# A nanobody against an MPN domain-containing protein: worked problems

The target is a bacterial MPN domain-containing protein, possibly one domain of a longer chain: MGLKKEHFLVIQLNTKNHILKVETVSIGSLNASIVHPREVFKDAVKNSAASIILGYNHTSGDPHPSREDCQVTERIVKGGILLGIDVIDHVIIGKGNYFSFKEEGMI

The starting binder is a nanobody, and both chains are numbered sequentially from their first residue: QVQLVESGGGLVQAGDSLRLSCAASGRTSDLFYMGWFRQAPGKERERVASINTMSGRTDYADSVKGRFTISRDNAKRTLYLQMNTLKPEDTAVYYCAARDWDFDDYWGQGTQVTVSS

Structure prediction before any mutation:
Amino acid sequence: MGLKKEHFLVIQLNTKNHILKVETVSIGSLNASIVHPREVFKDAVKNSAASIILGYNHTSGDPHPSREDCQVTERIVKGGILLGIDVIDHVIIGKGNYFSFKEEGMI
Amino acid sequence: QVQLVESGGGLVQAGDSLRLSCAASGRTSDLFYMGWFRQAPGKERERVASINTMSGRTDYADSVKGRFTISRDNAKRTLYLQMNTLKPEDTAVYYCAARDWDFDDYWGQGTQVTVSS
């Protein structure tokens, strides 16, 4: 069992896909009112990120996204479209496995 | 649970245009994928065009690129396929498909498109 609490991370990338910053946006259960596009994109806009990757761990060990995970992801993706900061992927980490929204065609 | 109903198929001449519609009902807010597939007699069903409803990204089979356009009207919960410059090879039953966040697939009953030379 990895982390004891769920962490929502934002990896900011430049136009060459080099990492500018890794930011923890939330610790604890994922919630649409806590993980808001405003908070996700705040520093990405400041740092002139070209794109971001979202990272999230499920303390259950099952990386399959919940309905709330999908709702939060959709909101963030649409926010990125408006801001011109592409959401390349959202990767959910479980125990020894992962779920990638991009690999599954959800993004 | 999502229901999909296609319409707009028919018999046309090569070179004509046709517009297919797919009316979606039920819990459509949870869909991340919608698309058009087709199946000609004796062939496997193939993807024609798709749209990702989270990102808006579209994708097309090589055989229809430049001729077909997928679009969506969210207010009417309707998916469209505009088919221009139709060829006899486009003759098939066309199906509307969708996938929700639980990866459940939904299919319509299909609409026949026949393109005569």

Every structure and every binding outcome below was computed, and none was measured.

## 1. Tyr33Phe and Asn52Arg

Two mutations are made in the starting nanobody. Tyr33, in CDR1, has no lasting contact with the target. Asn52, in CDR2, hydrogen-bonds through its side chain to the backbone of the target's Gly105 and Met106, and lies against Ile107. Is Tyr33Phe with Asn52Arg likely to strengthen binding?

Yes, the pair is predicted to strengthen it, and this design becomes the current lead. Arg52 keeps the hydrogen bond to the backbone of Gly105 and the contact with Ile107, but not the bond to Met106. Phe33 still touches nothing on the target. Arginine's longer side chain may suit this edge, though the two mutations are not separated.

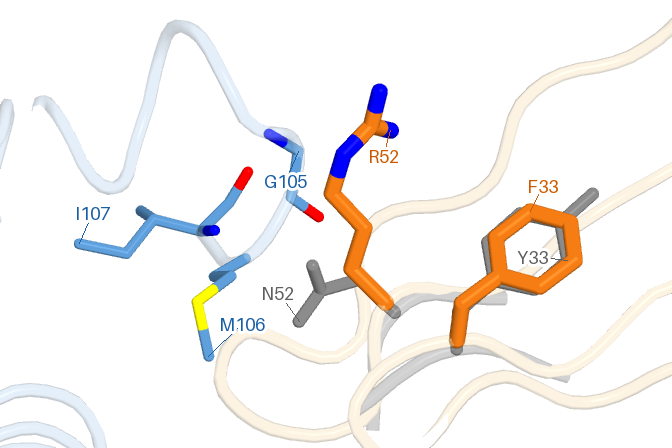
Asn52Arg and Tyr33Phe, with the old side chains in gray, the new ones in orange and the target's Gly105, Met106 and Ile107 in blue. The close-ups each come from a single predicted structure, whose polar contacts are dashed; the discussion ignores those that don't recur across predictions.

## 2. Trp101His

Trp101, in CDR3, covers a broad patch of the target: Arg67, Cys70, Gln71 and Met106. In the computational model, does Trp101His tighten or loosen the complex?

It loosens the complex by a large margin, so the current lead stands. His101 still rests on Cys70 and Met106, and its own backbone now hydrogen-bonds to the target's His64, but contact with Arg67 and Gln71 is gone. The likely reason is that histidine is smaller and more polar than tryptophan, and so covers this patch less well.

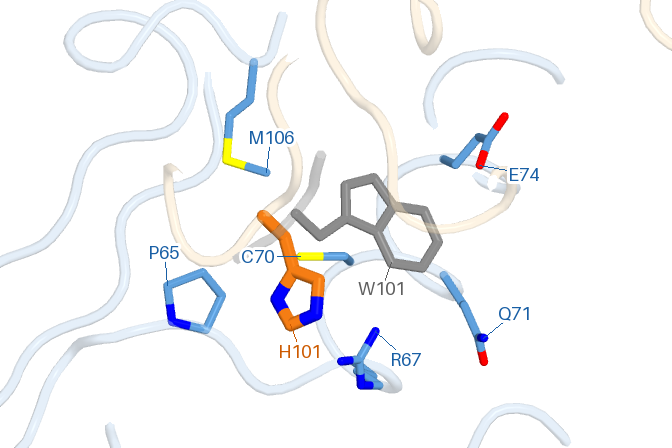
Trp101His, near the target's Pro65, Arg67, Cys70, Gln71, Glu74 and Met106.

## 3. Ser55Thr and Phe103Leu

Ser55, in CDR2, only brushes the target's Val77, Ile81 and Ile107. Phe103, in CDR3, sits against Phe99, Glu104 and Met106. My supervisor would like this checked: is the version with Ser55Thr and Phe103Leu a better binder than the current lead?

No, it is predicted to be a poorer one, and the lead is unchanged. Thr55 does settle against Ile107, but Arg52 loses its own contact there, and Leu103 makes only slight contact with Glu104 and Met106. Losing the aromatic ring at 103 is a plausible cause, though the pairing leaves the share of each mutation open.

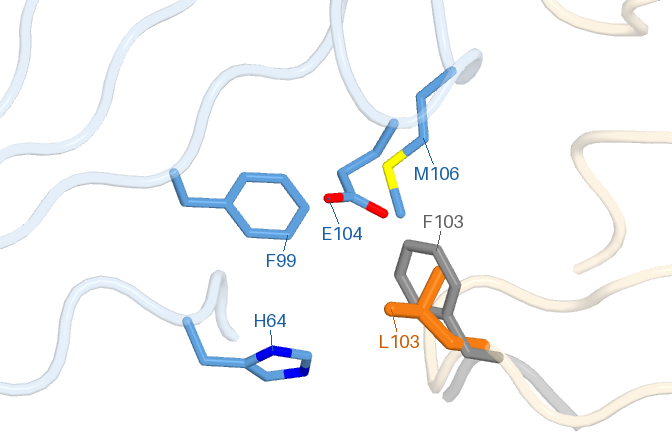
Phe103Leu, near the target's His64, Phe99, Glu104 and Met106.

## 4. Leu31Asp and Met34Leu

Both residues belong to CDR1, and neither has a lasting contact with the target. Evaluate Leu31Asp with Met34Leu: better binder, worse binder, or equivalent?

Worse binder, by prediction, and the current lead is kept. Asp31 and Leu34 do not touch the target either, yet the contacts around them shift. Phe32 lets go of Gly105, while the side chain of Arg52 trades its hydrogen bond to the backbone of Gly105 for one to the backbone of Lys102. These changes are mixed and do not clearly explain the loss.

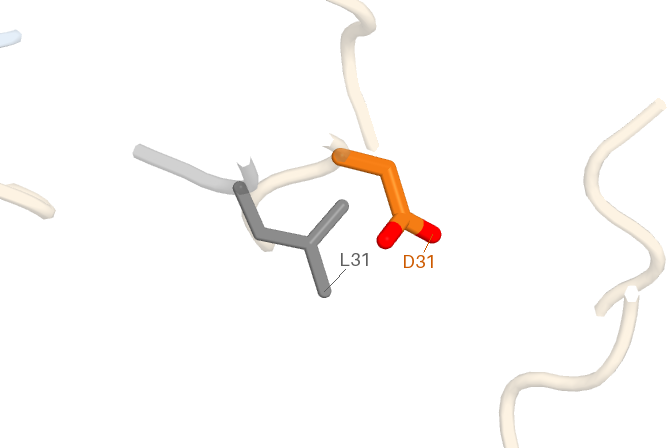
Leu31Asp, with no target residue close enough to be drawn.

## 5. Ser55Thr and Trp101Phe

Ser55Thr returns, now with a different partner. In the lead, Ser55 still only grazes Val77, Ile81 and Ile107, and Trp101 still covers Arg67, Cys70, Gln71 and Met106. Is this pair likely to strengthen binding?

Yes, that is the prediction, and the design carrying both mutations becomes the current lead. Thr55 rests on Ile107. Phe101 keeps Arg67, Cys70 and Gln71, and exchanges Met106 for Glu74. Asp30 of the binder also gains a hydrogen bond to Gln71. Phenylalanine is smaller than tryptophan but still aromatic and greasy, which may be what this patch needs; the credit cannot be divided between the two mutations.

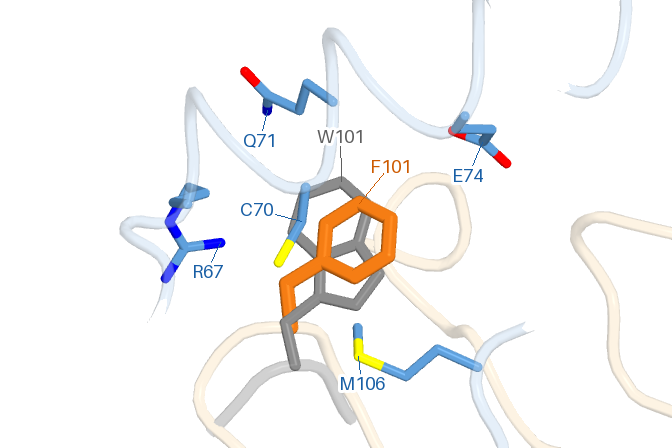
Trp101Phe, near the target's Arg67, Cys70, Gln71, Glu74 and Met106.

## 6. Phe103Met

In the current lead, Phe103 lies against the target's His64, Phe99 and Met106. Does Phe103Met, made alone, tighten or loosen the modelled complex?

It loosens it. The lead therefore keeps Phe103. Met103 holds on to Phe99 and Met106 but loses His64, and the neighboring Phe101 of the binder gives up Arg67 and Glu74. Methionine is greasy but has no ring, so a flat aromatic side chain probably fills this spot better.

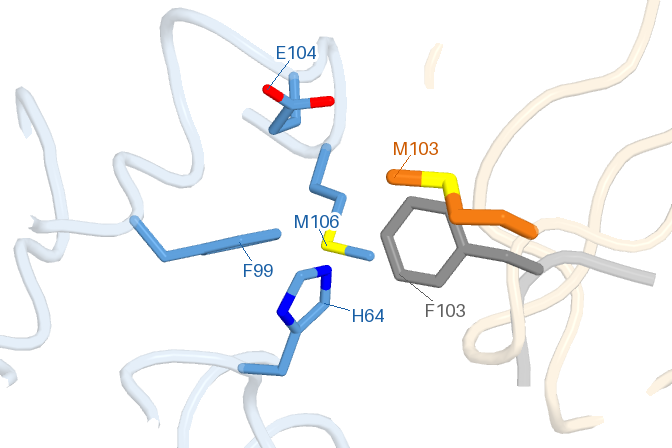
Phe103Met, near the target's His64, Phe99, Glu104 and Met106.

## 7. Thr55Ser and Phe101Ile

One mutation restores the original serine at 55, where threonine now touches Ile107. The other replaces Phe101, which lies on Arg67, Cys70, Gln71 and Glu74. The same supervisor asks: is this version a better binder than the current lead?

No, it is predicted to be a much poorer one, and the lead stays as it was. Ser55 goes back to grazing contact. Ile101 reaches Arg67, Cys70 and Met106 but not Gln71 or Glu74. Asp30 loses its hydrogen bond to Gln71, and Asp102 its salt bridge with Arg67. Isoleucine is greasy but not aromatic, which may be the larger problem, though the pair does not prove it.

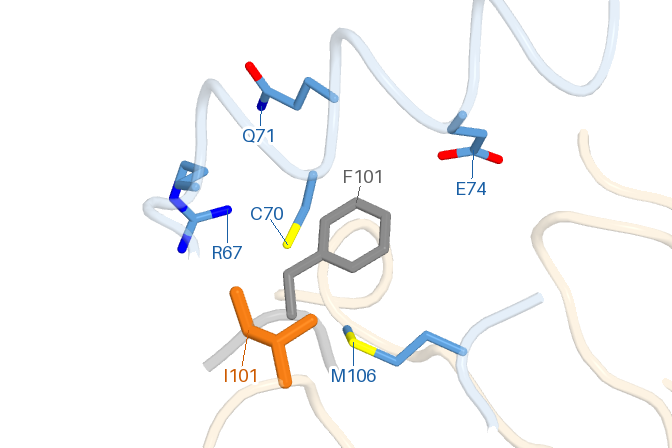
Phe101Ile, near the target's Arg67, Cys70, Gln71, Glu74 and Met106.

## 8. Arg27Asn and Thr55Ile

Arg27, in CDR1, lies against the target's Arg67, an awkward pairing of two positive charges. Thr55 touches Ile107. Evaluate Arg27Asn with Thr55Ile: better binder, worse binder, or equivalent?

Equivalent, as far as the model can tell, so the current lead is retained. Asn27 removes the like charge but hardly reaches Arg67, and Ile55 keeps the contact with Ile107. Relief of repulsion may be offset by lost contact, or the two mutations may cancel each other; the pair cannot say which.

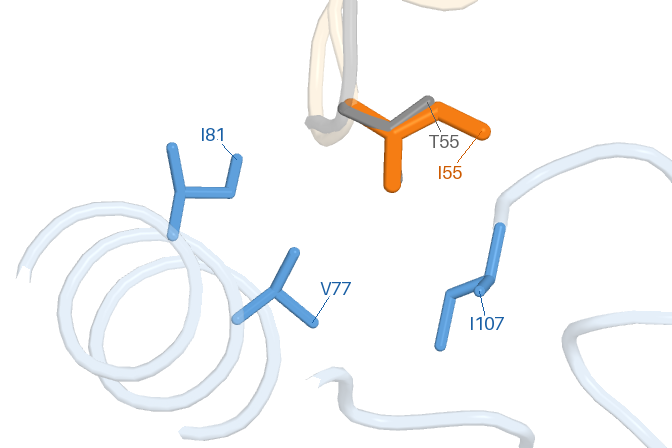
Thr55Ile, near the target's Val77, Ile81 and Ile107.

## 9. Asp30Thr and Arg52Lys

Asp30 forms a salt bridge with the target's Arg67 and a hydrogen bond with Gln71. Arg52 lies on Gly105, and its side chain hydrogen-bonds to the backbone of Ile107. Are these two mutations together likely to strengthen binding?

No, they probably weaken it, and the lead does not change. Lys52 reproduces both of arginine's contacts. Thr30 has no lasting contact at all, and Phe101 of the binder loses Arg67, Gln71 and Glu74. The missing negative charge opposite Arg67 is the likelier cause, since position 52 looks almost untouched.

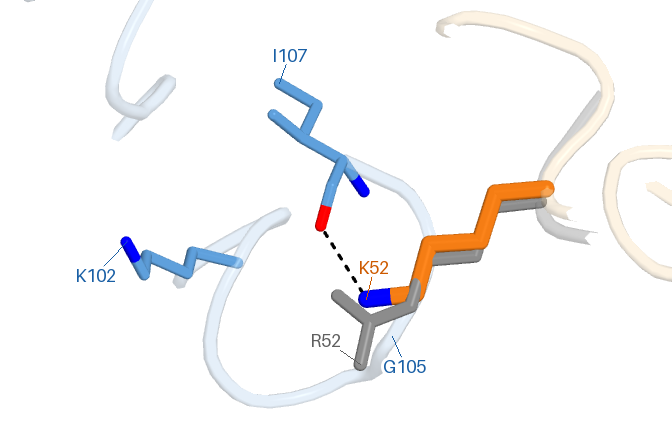
Arg52Lys, near the target's Lys102, Gly105 and Ile107.

## 10. Met54Lys

Met54, in CDR2, lies against the target's Glu74 and Met106. In the computational model, does Met54Lys tighten or loosen the complex?

It loosens it greatly, and the current lead keeps its methionine. The model finds no placement of this design that can be trusted, so there are no new contacts to read. Lysine might have been expected to pair with Glu74, but its charge probably sits poorly where a greasy side chain had lain against Met106.

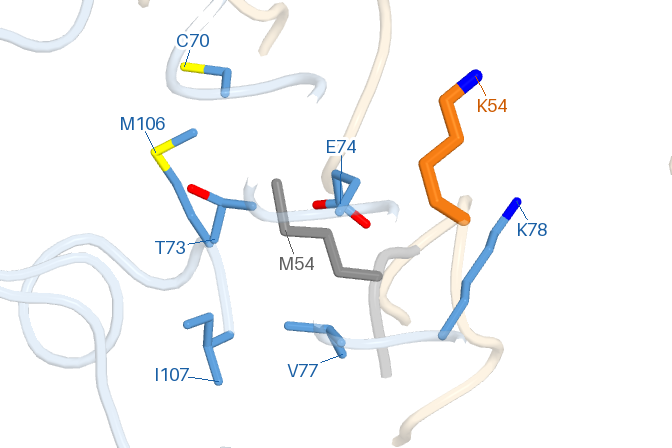
Met54Lys, near the target's Cys70, Thr73, Glu74, Val77, Lys78, Met106 and Ile107.

## 11. Phe32Tyr and Asp102His

Phe32, in CDR1, rests on the target's Met106. Asp102, in CDR3, forms a salt bridge with Arg67. Another check for my supervisor: does this pair make a better binder than the current lead?

No, a poorer one by prediction, and the lead holds. Tyr32 keeps Met106 and adds a hydrogen bond to Glu104. His102 still touches Arg67, but without the salt bridge, and Asp30 loses its hydrogen bond to Gln71. Giving up an acid opposite Arg67 may outweigh what Tyr32 gains.

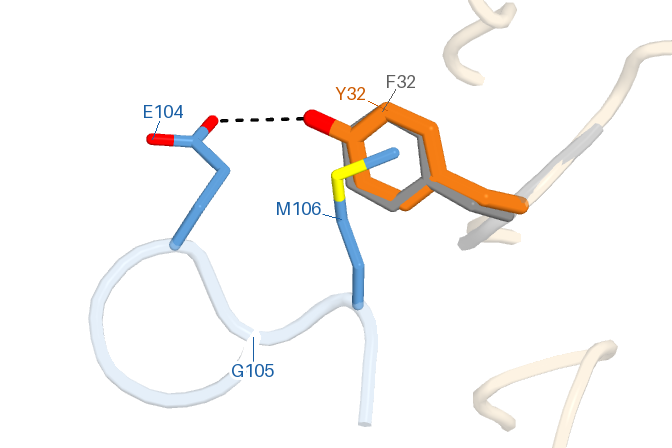
Phe32Tyr, near the target's Glu104, Gly105 and Met106.

## 12. Thr55Ala and Asp102Glu

Thr55 touches Ile107, and Asp102 is in its salt bridge with Arg67. Evaluate Thr55Ala with Asp102Glu: better binder, worse binder, or equivalent?

Worse binder, the model predicts, so both original residues stay in the lead. Glu102 preserves the salt bridge. Ala55 loses Ile107 and only skims Val77 and Ile81, while Phe101 of the binder drops Arg67 and Glu74. Alanine may simply be too small to reach Ile107, but the longer acid at 102 could also contribute.

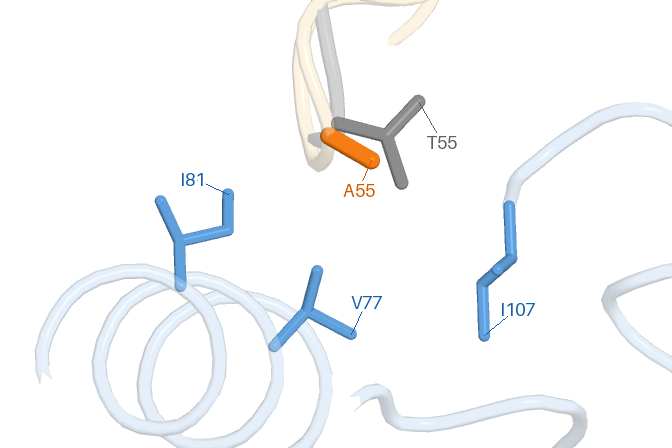
Thr55Ala, near the target's Val77, Ile81 and Ile107.

## 13. Phe32Gly and Phe103Ile

Two aromatic residues are replaced at once: Phe32, which rests on Met106, and Phe103, which lies on His64, Phe99 and Met106. Is the pair likely to strengthen binding?

No, it probably weakens it severely, and the lead is unaltered. Gly32 has no side chain to offer and scarcely meets Gly105 and Met106. Ile103 keeps Phe99 and touches Glu104, but misses His64 and Met106. The loss of greasy, aromatic surface around Met106 is a reasonable explanation, with the two shares unknown.

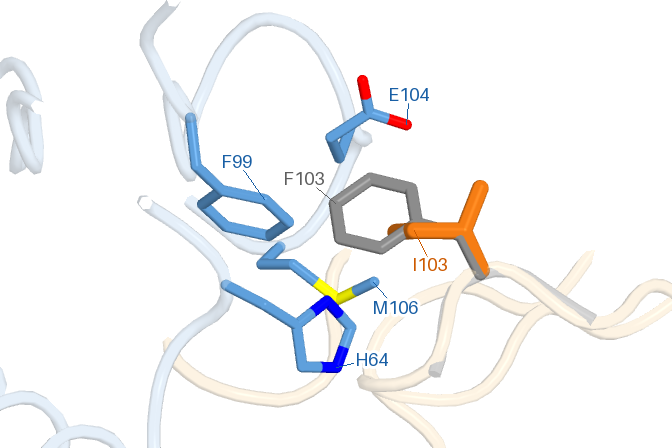
Phe103Ile, with the old binder laid onto the new pose, near the target's His64, Phe99, Glu104 and Met106.

## 14. Asp105Gln

Asp105, near the end of CDR3, has no lasting contact with the target. Does Asp105Gln tighten or loosen the modelled complex?

It tightens the complex, and the design with Gln105 becomes the current lead. Gln105 does not touch the target either. The one recorded change is that Phe103 now also lies against Pro65. The mutation removes a negative charge, but the contacts do not show why that should help.

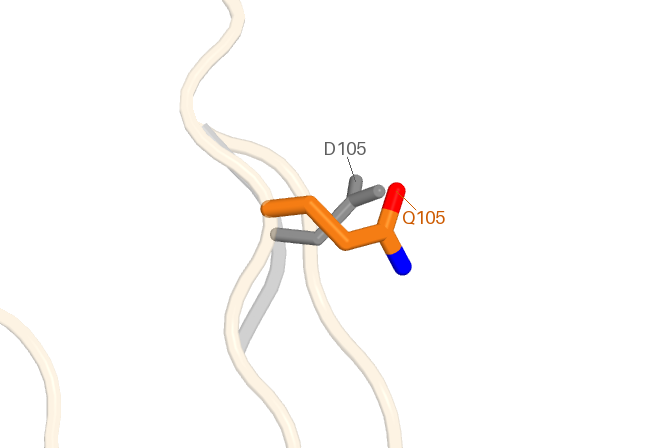
Asp105Gln, with no target residue close enough to be drawn.

## 15. Arg52Leu and Phe103Trp

Arg52 lies on Gly105 and hydrogen-bonds through its side chain to the backbone of Ile107. Phe103 now touches His64, Pro65, Phe99 and Met106. My supervisor's question again: is this double mutant the better binder?

No, it is predicted to be much poorer than the current lead, which stands. Leu52 touches Gly105 and Ile107 but cannot form a side-chain hydrogen bond. Trp103 meets the same four residues as Phe103, yet Met54 of the binder loses Met106. The lost hydrogen bond and the bulkier ring are both candidates.

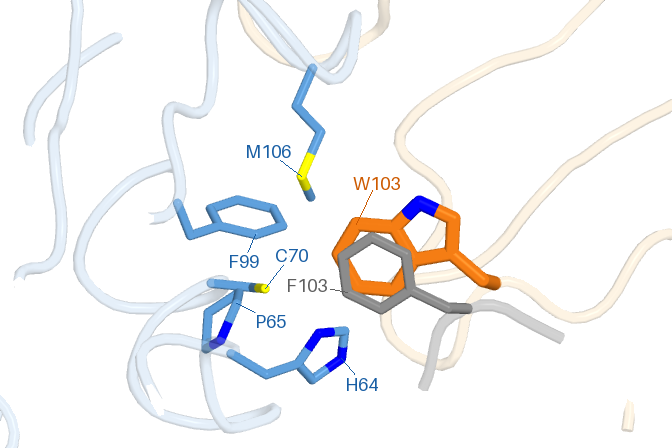
Phe103Trp, near the target's His64, Pro65, Cys70, Phe99 and Met106.

## 16. Phe103Tyr

Phe103 still lies against His64, Pro65, Phe99 and Met106. Evaluate Phe103Tyr on its own: better binder, worse binder, or equivalent?

Worse binder, and by a large predicted margin, so the lead keeps phenylalanine. Tyr103 retains His64 and Met106 but loses Pro65 and Phe99, and Phe101 of the binder loses Arg67. Tyrosine adds only a hydroxyl to phenylalanine, so a polar group is probably unwelcome in this greasy spot.

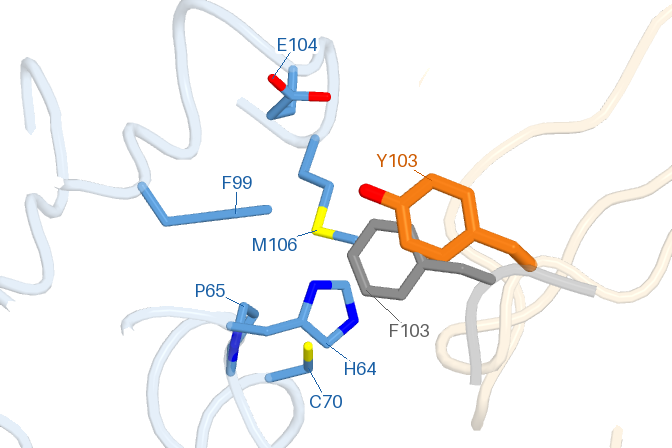
Phe103Tyr, near the target's His64, Pro65, Cys70, Phe99, Glu104 and Met106.

## The resulting binder

The best design overall carries Tyr33Phe, Asn52Arg, Ser55Thr, Trp101Phe and Asp105Gln, and is predicted to bind far better than the start: QVQLVESGGGLVQAGDSLRLSCAASGRTSDLFFMGWFRQAPGKERERVASIRTMTGRTDYADSVKGRFTISRDNAKRTLYLQMNTLKPEDTAVYYCAARDFDFDQYWGQGTQVTVSS

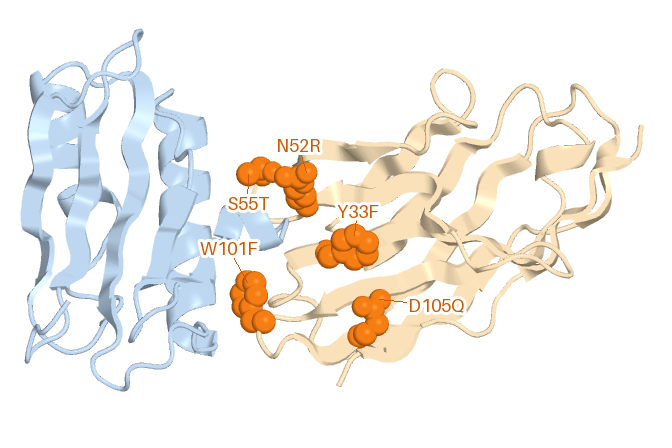
The whole final complex, with the target in pale blue, the binder in pale orange and the side chains that differ from the start as orange spheres.

## What this target wants from a binder

The predictions favor a greasy, aromatic CDR3 flanked by acids. Position 103 is the most demanding: phenylalanine suits the surface formed by His64, Pro65, Phe99 and Met106, while methionine and tyrosine each weaken the modelled complex on their own. Leucine, isoleucine and tryptophan also fare badly there, though always alongside another mutation. Position 101 favors a large aromatic side chain over Arg67, Cys70 and Gln71; histidine alone is costly.

Arg67 calls for negative charge. Keeping Asp30 and Asp102 is the safer choice, although each was only changed together with another residue.

In CDR2, position 54 wants a greasy side chain such as methionine, not lysine. Arginine at 52 and threonine at 55 both belong to the best design, but neither was tested alone, and isoleucine at 55 may serve equally well. Phe32 is worth keeping near Met106, with similar caution.

Finally, a residue that never touches the target can still matter, as Asp105Gln suggests.